The binder covered a patch of a Streptomyces NUDIX domain-containing protein where nonpolar side chains on strands and loops lay beside acidic residues and accessible backbone. It was a 70-residue minibinder that rested two helices on this surface.

Target sequence: MVLLALRSDGRVALVRRAGCPDQGQLALVGGRLEPAEWLDEAACRQASHALGIQVDVQDIELSGLLHYRSEQGAGRLCTVFATQHWSGEPRNAAPLKHSEVVWADPGGPPADCRPLTHAVLNQYVAGTLYGALAMPAAG

Starting binder: GLSEEEIEERYRRALRRVVDKLREFRRKRRYSSDREELTRERRGIYRDLGSAMRTYGRLMREFRERERRQ

Predicted starting complex, target first:
Amino acid sequence: MVLLALRSDGRVALVRRAGCPDQGQLALVGGRLEPAEWLDEAACRQASHALGIQVDVQDIELSGLLHYRSEQGAGRLCTVFATQHWSGEPRNAAPLKHSEVVWADPGGPPADCRPLTHAVLNQYVAGTLYGALAMPAAG
Amino acid sequence: GLSEEEIEERYRRALRRVVDKLREFRRKRRYSSDREELTRERRGIYRDLGSAMRTYGRLMREFRERERRQ
């Protein structure tokens, strides 16, 4: 899952990866779902871990689903959540994993975003709910 | 046991149902002022999505175990 933490000016929180191999690329806040965890709870946990903010599950919305295939042909699902409300001040709360927090325009994000980050932001800007829920393209 | 294709088809159907519910919820949100009911309905949709993802993961694990025995 990934989370769009949207500031009142419409900018989204990105985190710069600190470690190799993808050192220096920008990503959305996100992570894996833990066992017995609900998706909205996972989004709130990831917001706390990465940004140090507290998000109420009532303020979490599913923005989209991005279904894609890995290079090995495996089907992958990225669940995209959004929030515009939280308590606490956003900060780099995971400095071993991230070197900075960057607030970016989702309509014109930095070129050094990871490819999946670009795809999610494009989907968000287009307002597509499940256009990336891939039906196989006709050959 | 289910084939890989049957598991994938069940997953696609479950995801389509979730998306349809979310579209309907977004329409209803325009007309409703009951915030608690809207939150409950929305969270139900997220739980259905999580359940579909867990079911798919379990079925694919079982399928791959059957393949290893052949």
């Amino acid at each position: 899952m990934v989370l769009l933490a949207l500031r009142s000016d419409g900018r989204v929180a990105l985190v710069r990866r600190a470690g190799c191999p993808d050192q220096g690329q920008l990503a959305l806040v996100g992570g894996r779902l833990e066992p017995a965890e609900w998706l909205d709870e996972a989004a709130c946990r990831q917001a706390s871990h990465a940004l140090g903010i507290q998000v109420d599950v009532q303020d979490i919305e599913l923005s989209g689903l991005l279904h894609y295939r890995s290079e090995q042909g495996a089907g992958r699902l990225c669940t995209v959540f959004a929030t515009q409300h939280w308590s606490g001040e956003p900060r780099n709360a995971a400095p071993l994993k991230h070197s900075e927090v960057v607030w970016a325009d989702p309509g014109g994000p930095p070129a050094d975003c990871r490819p999946l980050t670009h795809a999610v932001l494009n989907q968000y800007v287009a307002g597509t709910l499940y256009g990336a829920l891939a039906m196989p393209a006709a050959g | 046991g289910l084939s890989e294709e049957e598991i994938e088809e069940r997953y696609r159907r479950a995801l389509r149902r979730v998306v349809d519910k979310l579209r309907e919820f977004r329409r209803k949100r325009r007309y409703s002022s009951d915030r608690e009911e809207l939150t409950r309905e929305r969270r139900g949709i997220y739980r259905d999505l999580g359940s579909a993802m867990r079911t798919y993961g379990r079925l694919m694990r079982e399928f791959r175990e059957r393949e290893r025995r052949q």

Every structure here was computed, and every gain or loss is an estimate rather than a measurement. At each step a script mutated the working design, which was replaced only if the variant came out ahead. Mutated residues always belong to the binder, and the residues they touched belong to the target.

## Step 1: positions 25 and 59

Tyrosine went in place of Phe25 on the first helix, and glutamate in place of Leu59 on the second. Neither old residue had a steady contact. The variant outperformed the start in silico and became the working design. Tyr25 hydrogen-bonded to the target's Glu61 while Glu59 stayed clear, so the added hydroxyl was the likelier contributor.

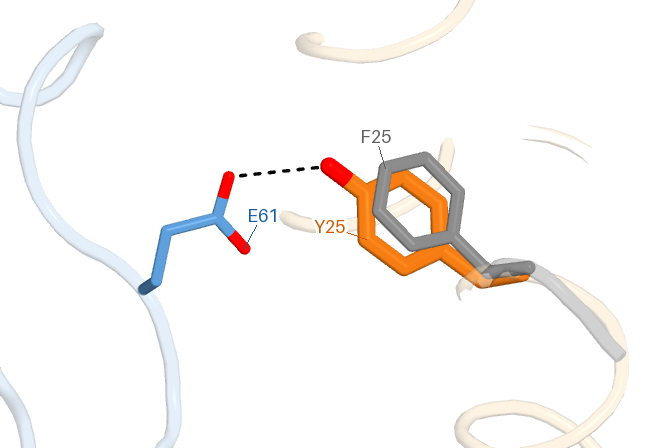
Tyrosine in place of Phe25 near Glu61, with the old side chain gray, the new one orange and the target's residues blue. Each close-up shows one of several predicted models, with close polar atoms joined by dashes; the text goes by what most predictions agree on, which may be fewer bonds.

## Step 2: positions 26 and 42

Histidine in place of Arg26 came with lysine in place of Arg42. From the first helix, Arg26 had hydrogen-bonded to the backbone of Leu62 and Ser63. From the second, Arg42 had bonded to the backbone of Gln58 and Ile60 and formed a salt bridge with Glu61.

Predicted binding was stronger, and both mutations were kept. Lys42 preserved arginine's polar contacts and packed against Gln58, whereas His26 only grazed Glu61 and Leu62. The contacts did not readily explain the gain.

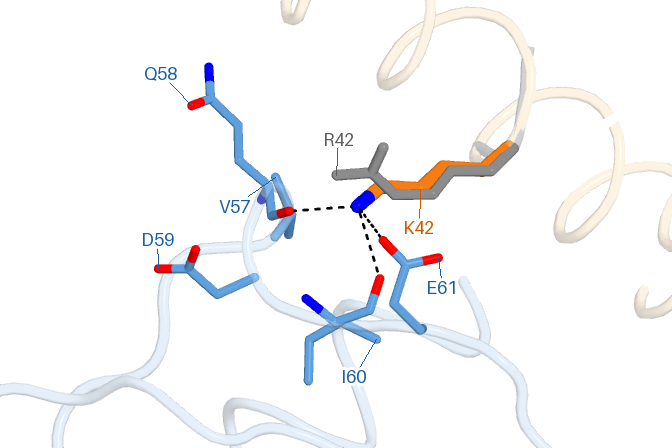
Lysine in place of Arg42, with the target's Gln58, Ile60 and Glu61.

## Step 3: positions 42 and 43

Aspartate went in place of Lys42, the partner of Glu61, and leucine in place of Arg43, which had formed salt bridges with Asp40 and Glu41. The pair was predicted to be severely damaging, and no reliable binding mode emerged. Losing both positive charges and adding a negative one probably suited this acidic edge poorly.

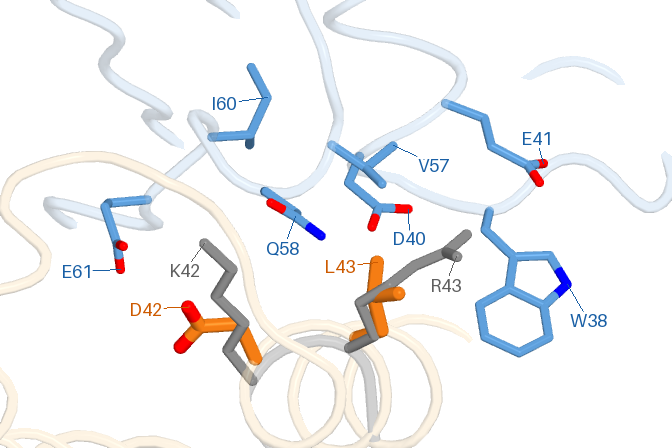
Aspartate in place of Lys42 and leucine in place of Arg43, overlaid on the earlier pose near the target's Asp40, Glu41 and Glu61.

## Step 4: positions 19, 43 and 54

This step put alanine in place of Val19, leucine in place of Arg43 and tryptophan in place of Arg54. Val19 had rested on Tyr130, Arg43 had paired with Asp40 and Glu41, and Arg54 had hydrogen-bonded to the loop backbone at Glu34 and Glu37.

The modelled interface deteriorated sharply. Ala19 hardly reached the target, and Leu43 and Trp54 made no lasting contact. New packing on Tyr130 by the binder's Leu15 and Arg16 apparently could not compensate.

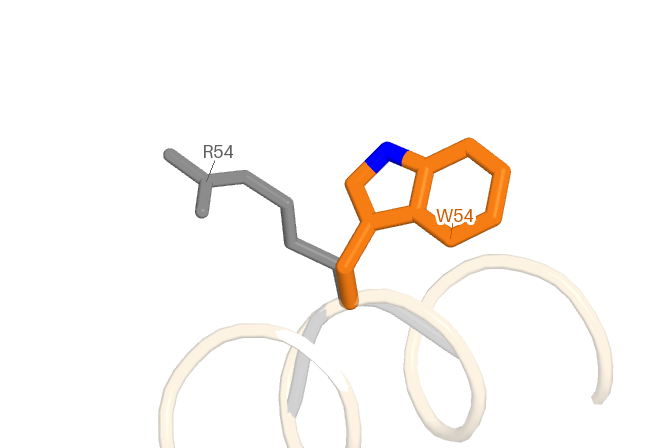
Tryptophan in place of Arg54, with the old binder overlaid on the new pose and no target residue close enough to draw.

## Step 5: positions 26, 47 and 56

The mutations were tryptophan in place of His26, leucine in place of Arg47 and serine in place of Tyr56. Arg47 had lain against Trp38, while His26 had brushed Glu61 and Leu62, and Tyr56 had brushed Gly75.

The variant came out behind in the prediction. Trp26 packed on Glu61, Leu47 still met Trp38 and Ser56 made no steady contact, leaving no clear cause.

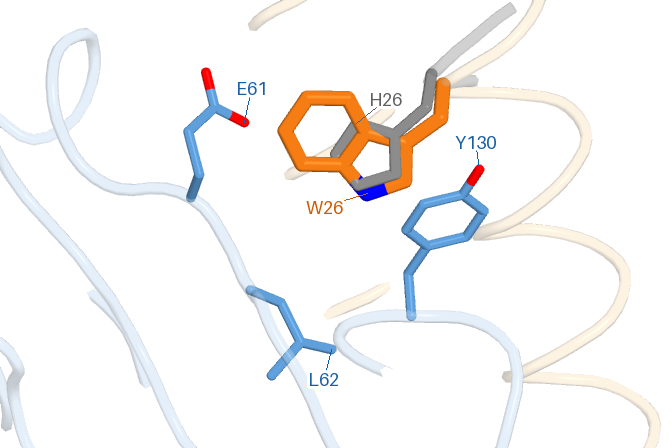
Tryptophan in place of His26, with the target's Glu61, Leu62 and Tyr130.

## Step 6: positions 19, 26 and 42

Isoleucine went in place of Val19, beside Tyr130, lysine in place of the lightly engaged His26, and leucine in place of Lys42, which had bonded to Gln58, Ile60 and Glu61. Predicted binding was far weaker, with no dependable pose. Leucine can form neither side-chain hydrogen bonds nor salt bridges, making it the main suspect.

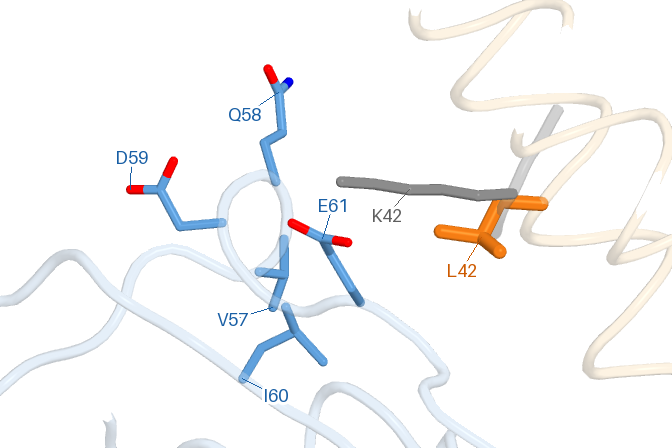
Leucine in place of Lys42, with the target's Gln58, Ile60 and Glu61.

## Step 7: positions 29 and 35

Glutamate in place of Arg29 accompanied tyrosine in place of Arg35. Arg29, on the first helix, had formed a salt bridge with Glu61, while Arg35 had no regular partner. The variant underperformed badly in silico and could not be placed with confidence. Glu29 plausibly turned an attraction to Glu61 into repulsion.

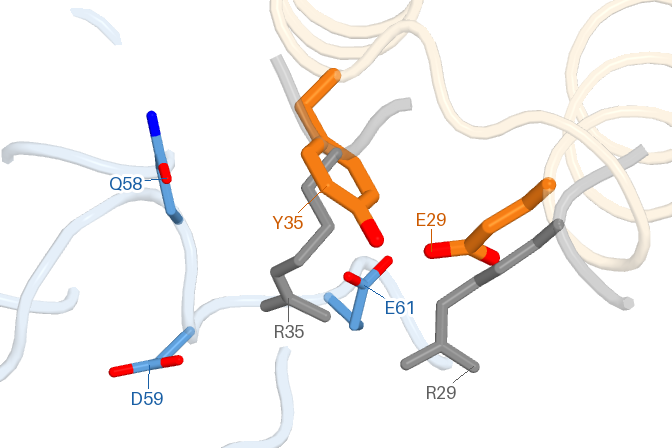
Glutamate in place of Arg29 and tyrosine in place of Arg35, with the target's Gln58, Asp59 and Glu61.

## Step 8: positions 23 and 42

Proline went in place of Arg23, which had skimmed Leu129, and glutamate in place of Lys42, which had paired with Glu61. The design fell far behind in the prediction, its pose unresolved. Proline could have disrupted the first helix, and glutamate could have repelled Glu61.

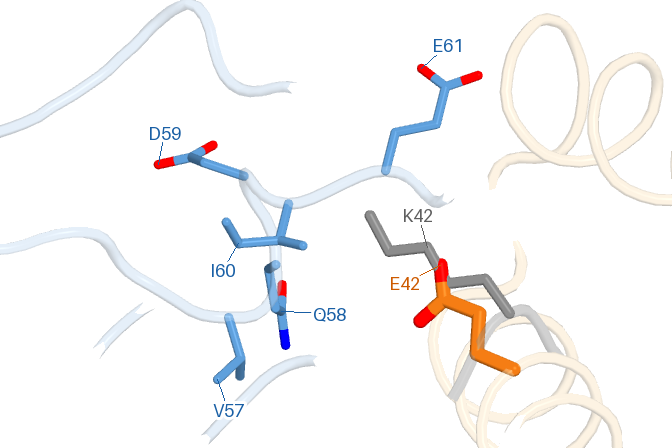
Glutamate in place of Lys42, with the target's Gln58, Ile60 and Glu61.

## Step 9: positions 11, 15 and 50

The step combined alanine in place of Tyr11, isoleucine in place of Leu15 and phenylalanine in place of Gly50. On the first helix, Tyr11 had grazed Leu77 and Leu15 had packed against it. Gly50, on the second, had lain just within reach of Leu39.

The modelled interface deteriorated greatly. Ala11 lost contact, but Ile15 met Leu77 and Tyr130, and Phe50 reached Leu33. Its bulk may have disturbed the second helix, since the binder's Lys42, Arg43 and Tyr46 all lost some packing.

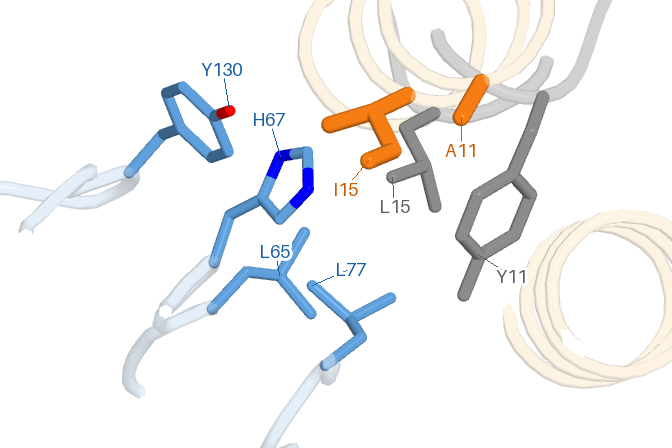
Isoleucine in place of Leu15 and alanine in place of Tyr11, with the target's His67, Leu77 and Tyr130.

## Step 10: positions 22, 42 and 56

Tyrosine went in place of Leu22, histidine in place of Lys42 and phenylalanine in place of Tyr56. Leu22 had nestled against Leu62 and Leu129, Lys42 had bonded to Gln58, Ile60 and Glu61, and Tyr56 had just reached Gly75.

Predicted binding was much weaker, and no trustworthy pose was found. Tyrosine may have crowded the target's leucines, and the shorter, mostly neutral histidine was probably a poor substitute for lysine.

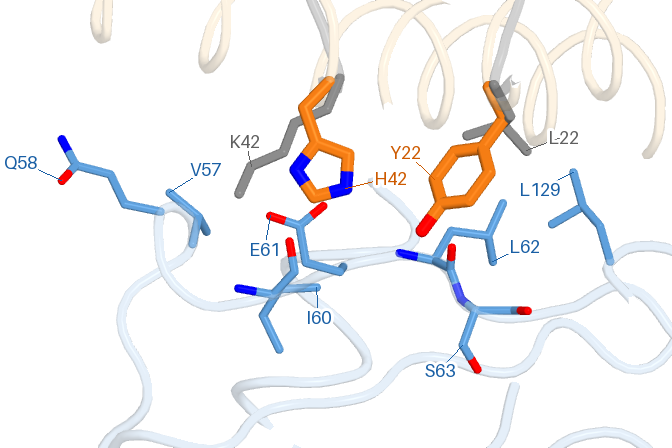
Histidine in place of Lys42 and tyrosine in place of Leu22, overlaid on the earlier pose near the target's Glu61, Leu62 and Leu129.

## Step 11: positions 39 and 43

On the second helix, glutamate went in place of Thr39, which had brushed Gln58, and alanine in place of Arg43, the partner of Asp40 and Glu41. These mutations were predicted to be highly damaging. Glu39 remained marginal and Ala43 lost contact, which pointed to the missing salt bridges, though the added acid may have contributed.

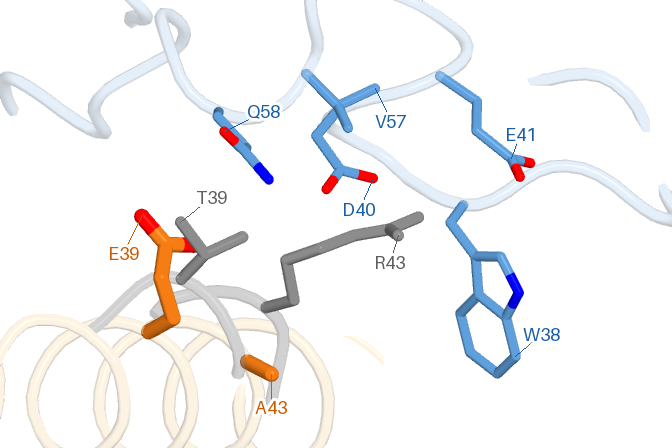
Alanine in place of Arg43 and glutamate in place of Thr39, with the target's Asp40, Glu41 and Gln58.

## Step 12: positions 22, 53 and 54

The variant carried valine in place of Leu22, leucine in place of Met53 and serine in place of Arg54. Leu22 had touched Leu62 and Leu129, Met53 had packed among Leu39, Leu77 and Thr79, and Arg54 had bonded to the Glu34 and Glu37 backbone.

It underperformed by a wide margin in silico, without a credible pose. Each replacement had less reach, so several contacts may have failed together.

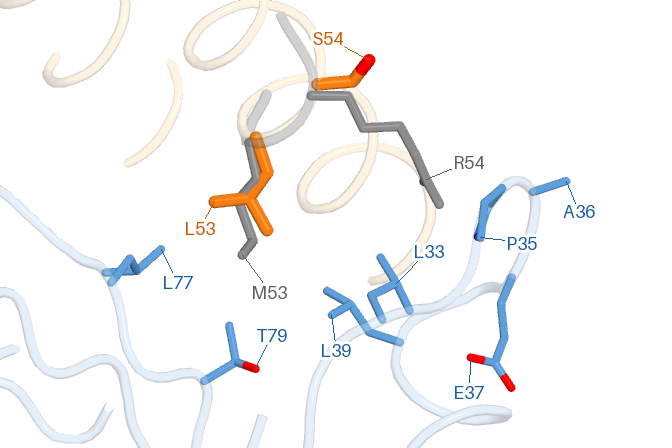
Serine in place of Arg54 and leucine in place of Met53, overlaid on the earlier pose near the target's Glu37, Leu39 and Leu77.

## Step 13: positions 25 and 49

Glutamate went in place of Tyr25, the hydrogen-bond donor to Glu61, and isoleucine in place of Leu49, which had packed from the second helix against Leu39, Leu65 and Thr79. Predicted binding weakened drastically, and the placement became uncertain. Charge repulsion at Glu61 or a poor fit of isoleucine's branched shape could have been responsible.

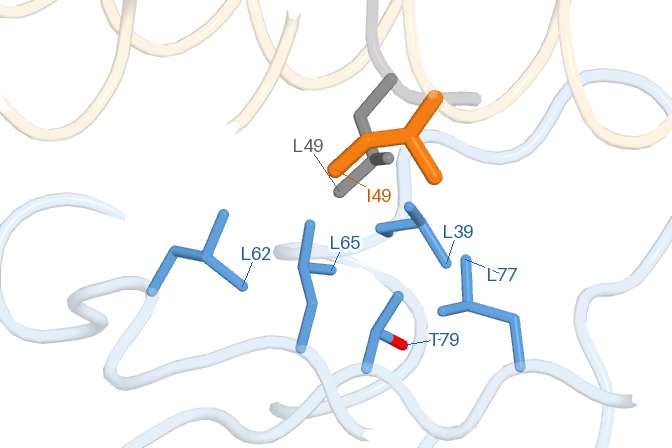
Isoleucine in place of Leu49, with the target's Leu39, Leu65 and Thr79.

## Step 14: positions 47 and 53

Isoleucine in place of Arg47, which had lain on Trp38, was paired with valine in place of Met53, which had contacted Leu39, Leu77 and Thr79. The prediction put this variant far behind. Ile47 kept the Trp38 contact, but Val53 merely grazed Leu77, suggesting that this nonpolar hollow needed methionine's length.

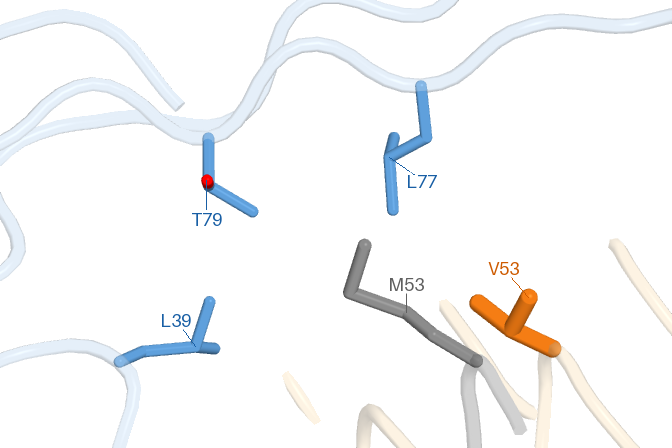
Valine in place of Met53, with the target's Leu39, Leu77 and Thr79.

## Step 15: positions 39 and 63

Arginine went in place of Thr39, lightly touching Gln58, and tyrosine in place of Phe63, which had no steady partner. The modelled interface deteriorated. Arg39 packed on Gln58 and Tyr63 stayed clear, while the binder's Lys42 and Arg43 lost packing on Gln58 and Val57. The larger residue at 39 may have displaced these neighbours.

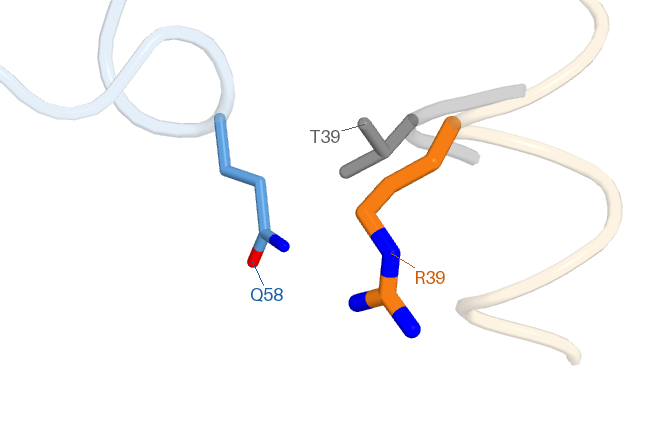
Arginine in place of Thr39, with the target's Gln58.

## Step 16: positions 11, 26 and 63

This step put phenylalanine in place of Tyr11, arginine in place of His26 and tyrosine in place of Phe63. Tyr11 had only skimmed Leu77, His26 had skimmed Glu61 and Leu62, and Phe63 had lacked a partner.

The combination was predicted to be advantageous and became the working design. Phe11 packed on Leu77, and the restored Arg26 bonded to the Leu62 and Ser63 backbone while resting on Leu129. Either could explain the gain, whereas Tyr63 remained uninvolved.

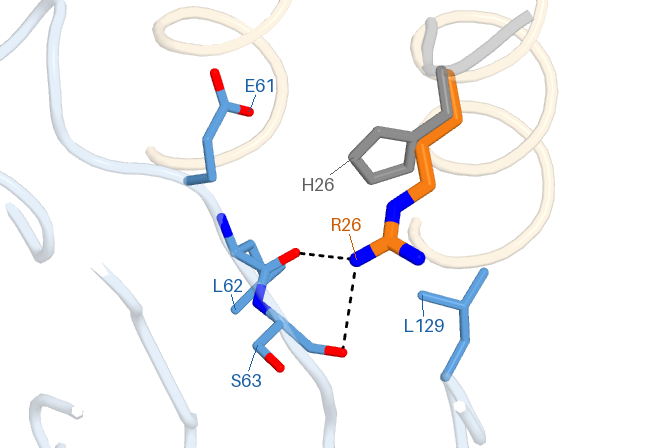
Arginine in place of His26, with the target's Leu62, Ser63 and Leu129.

## Step 17: positions 28, 46 and 50

The mutations were alanine in place of Lys28, leucine in place of Tyr46 and alanine in place of Gly50. Lys28 had no steady contact, and Gly50 had grazed Leu39. Tyr46, on the second helix, had packed against Asp40, Glu61, Leu62 and Phe81 and hydrogen-bonded to the Ile60 and Leu62 backbone.

The variant underperformed in silico. Neither alanine engaged the target, and Leu46 packed well but lacked the hydrogen bonds. The pose shifted, separating the binder's Tyr25 from Glu61, perhaps because tyrosine's hydroxyl at 46 had anchored it.

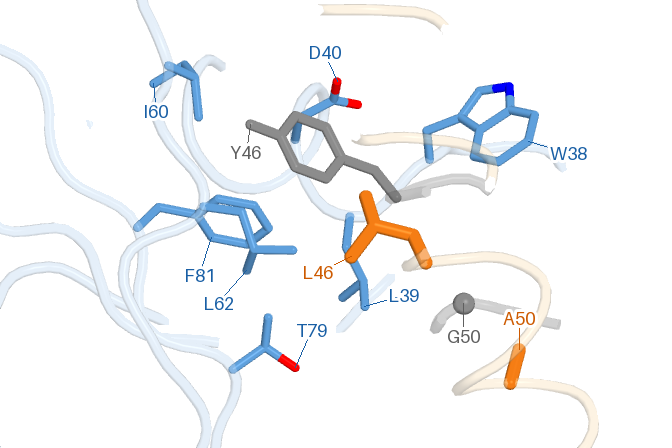
Leucine in place of Tyr46 and alanine in place of Gly50, with the target's Leu39, Ile60, Leu62 and Phe81.

## Step 18: positions 26 and 46

Glutamine went in place of Arg26 and leucine in place of Tyr46. Both old residues had bonded to backbone around Leu62. Predicted binding was weaker. Gln26 still touched Leu129, and Leu46 touched Trp38, Asp40 and Phe81, but packing apparently could not replace the lost hydrogen bonds.

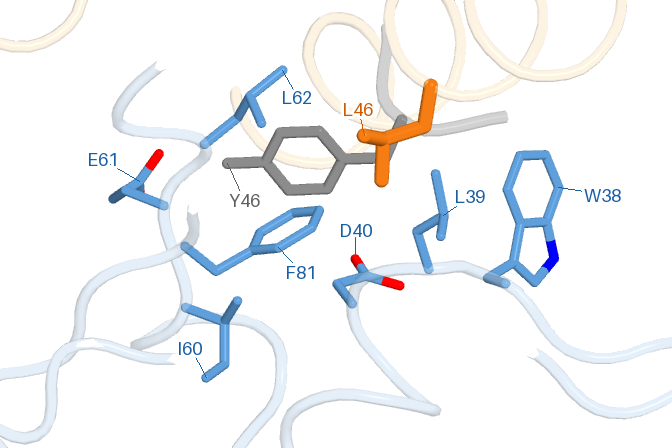
Leucine in place of Tyr46, with the target's Trp38, Asp40, Leu62 and Phe81.

## Step 19: positions 11 and 54

Arginine went in place of Phe11, which had packed on Leu77, and leucine in place of Arg54, which had bonded to the Glu34 and Glu37 backbone. The pair was predicted to be damaging. Arg11 hydrogen-bonded to His67 instead and Leu54 lost contact, so the new bond seemingly did not repay what was given up.

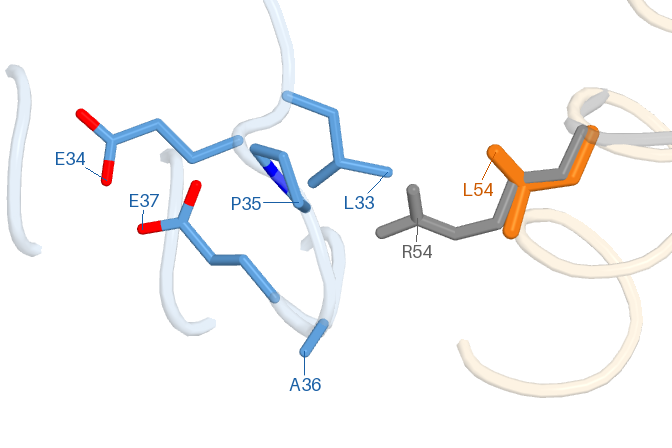
Leucine in place of Arg54, with the target's loop from Leu33 to Glu37.

## What this target favors

The best design was the one from step 16, which far outperformed the start in silico and had a confidently modelled interface. It differed from the start by Phe11, Tyr25, Lys42, Glu59 and Tyr63.

Final binder: GLSEEEIEERFRRALRRVVDKLREYRRKRRYSSDREELTREKRGIYRDLGSAMRTYGREMREYRERERRQ

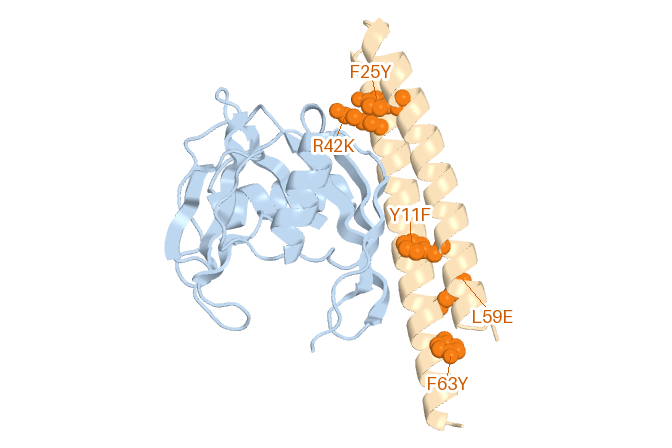
The final complex, with the target pale blue, the binder pale orange and the side chains that differ from the start as orange spheres.

No mutation was tested alone, so individual preferences remain inferences. The predictions favored nonpolar binder residues over the target's nonpolar patch: Phe11 and Leu15 on Leu77, Val19 on Tyr130, Leu22 on Leu62 and Leu129, and Leu49 and the long Met53 on Leu39 and Thr79.

At the acidic edge they favored positive charge, with the binder's Arg29 and a lysine or arginine at 42 facing Glu61, and Arg43 facing Asp40 and Glu41. They also favored hydrogen-bond donors: Tyr25 to Glu61, and Tyr46, Arg54 and, less consistently, Arg26 to the target's backbone.

The predictions argued against acids near the target's Glu61, against losing the charge at binder positions 42 or 43, against shortening 53 or enlarging 50, and against trading the backbone hydrogen bonds of 46 or 54 for a nonpolar side chain.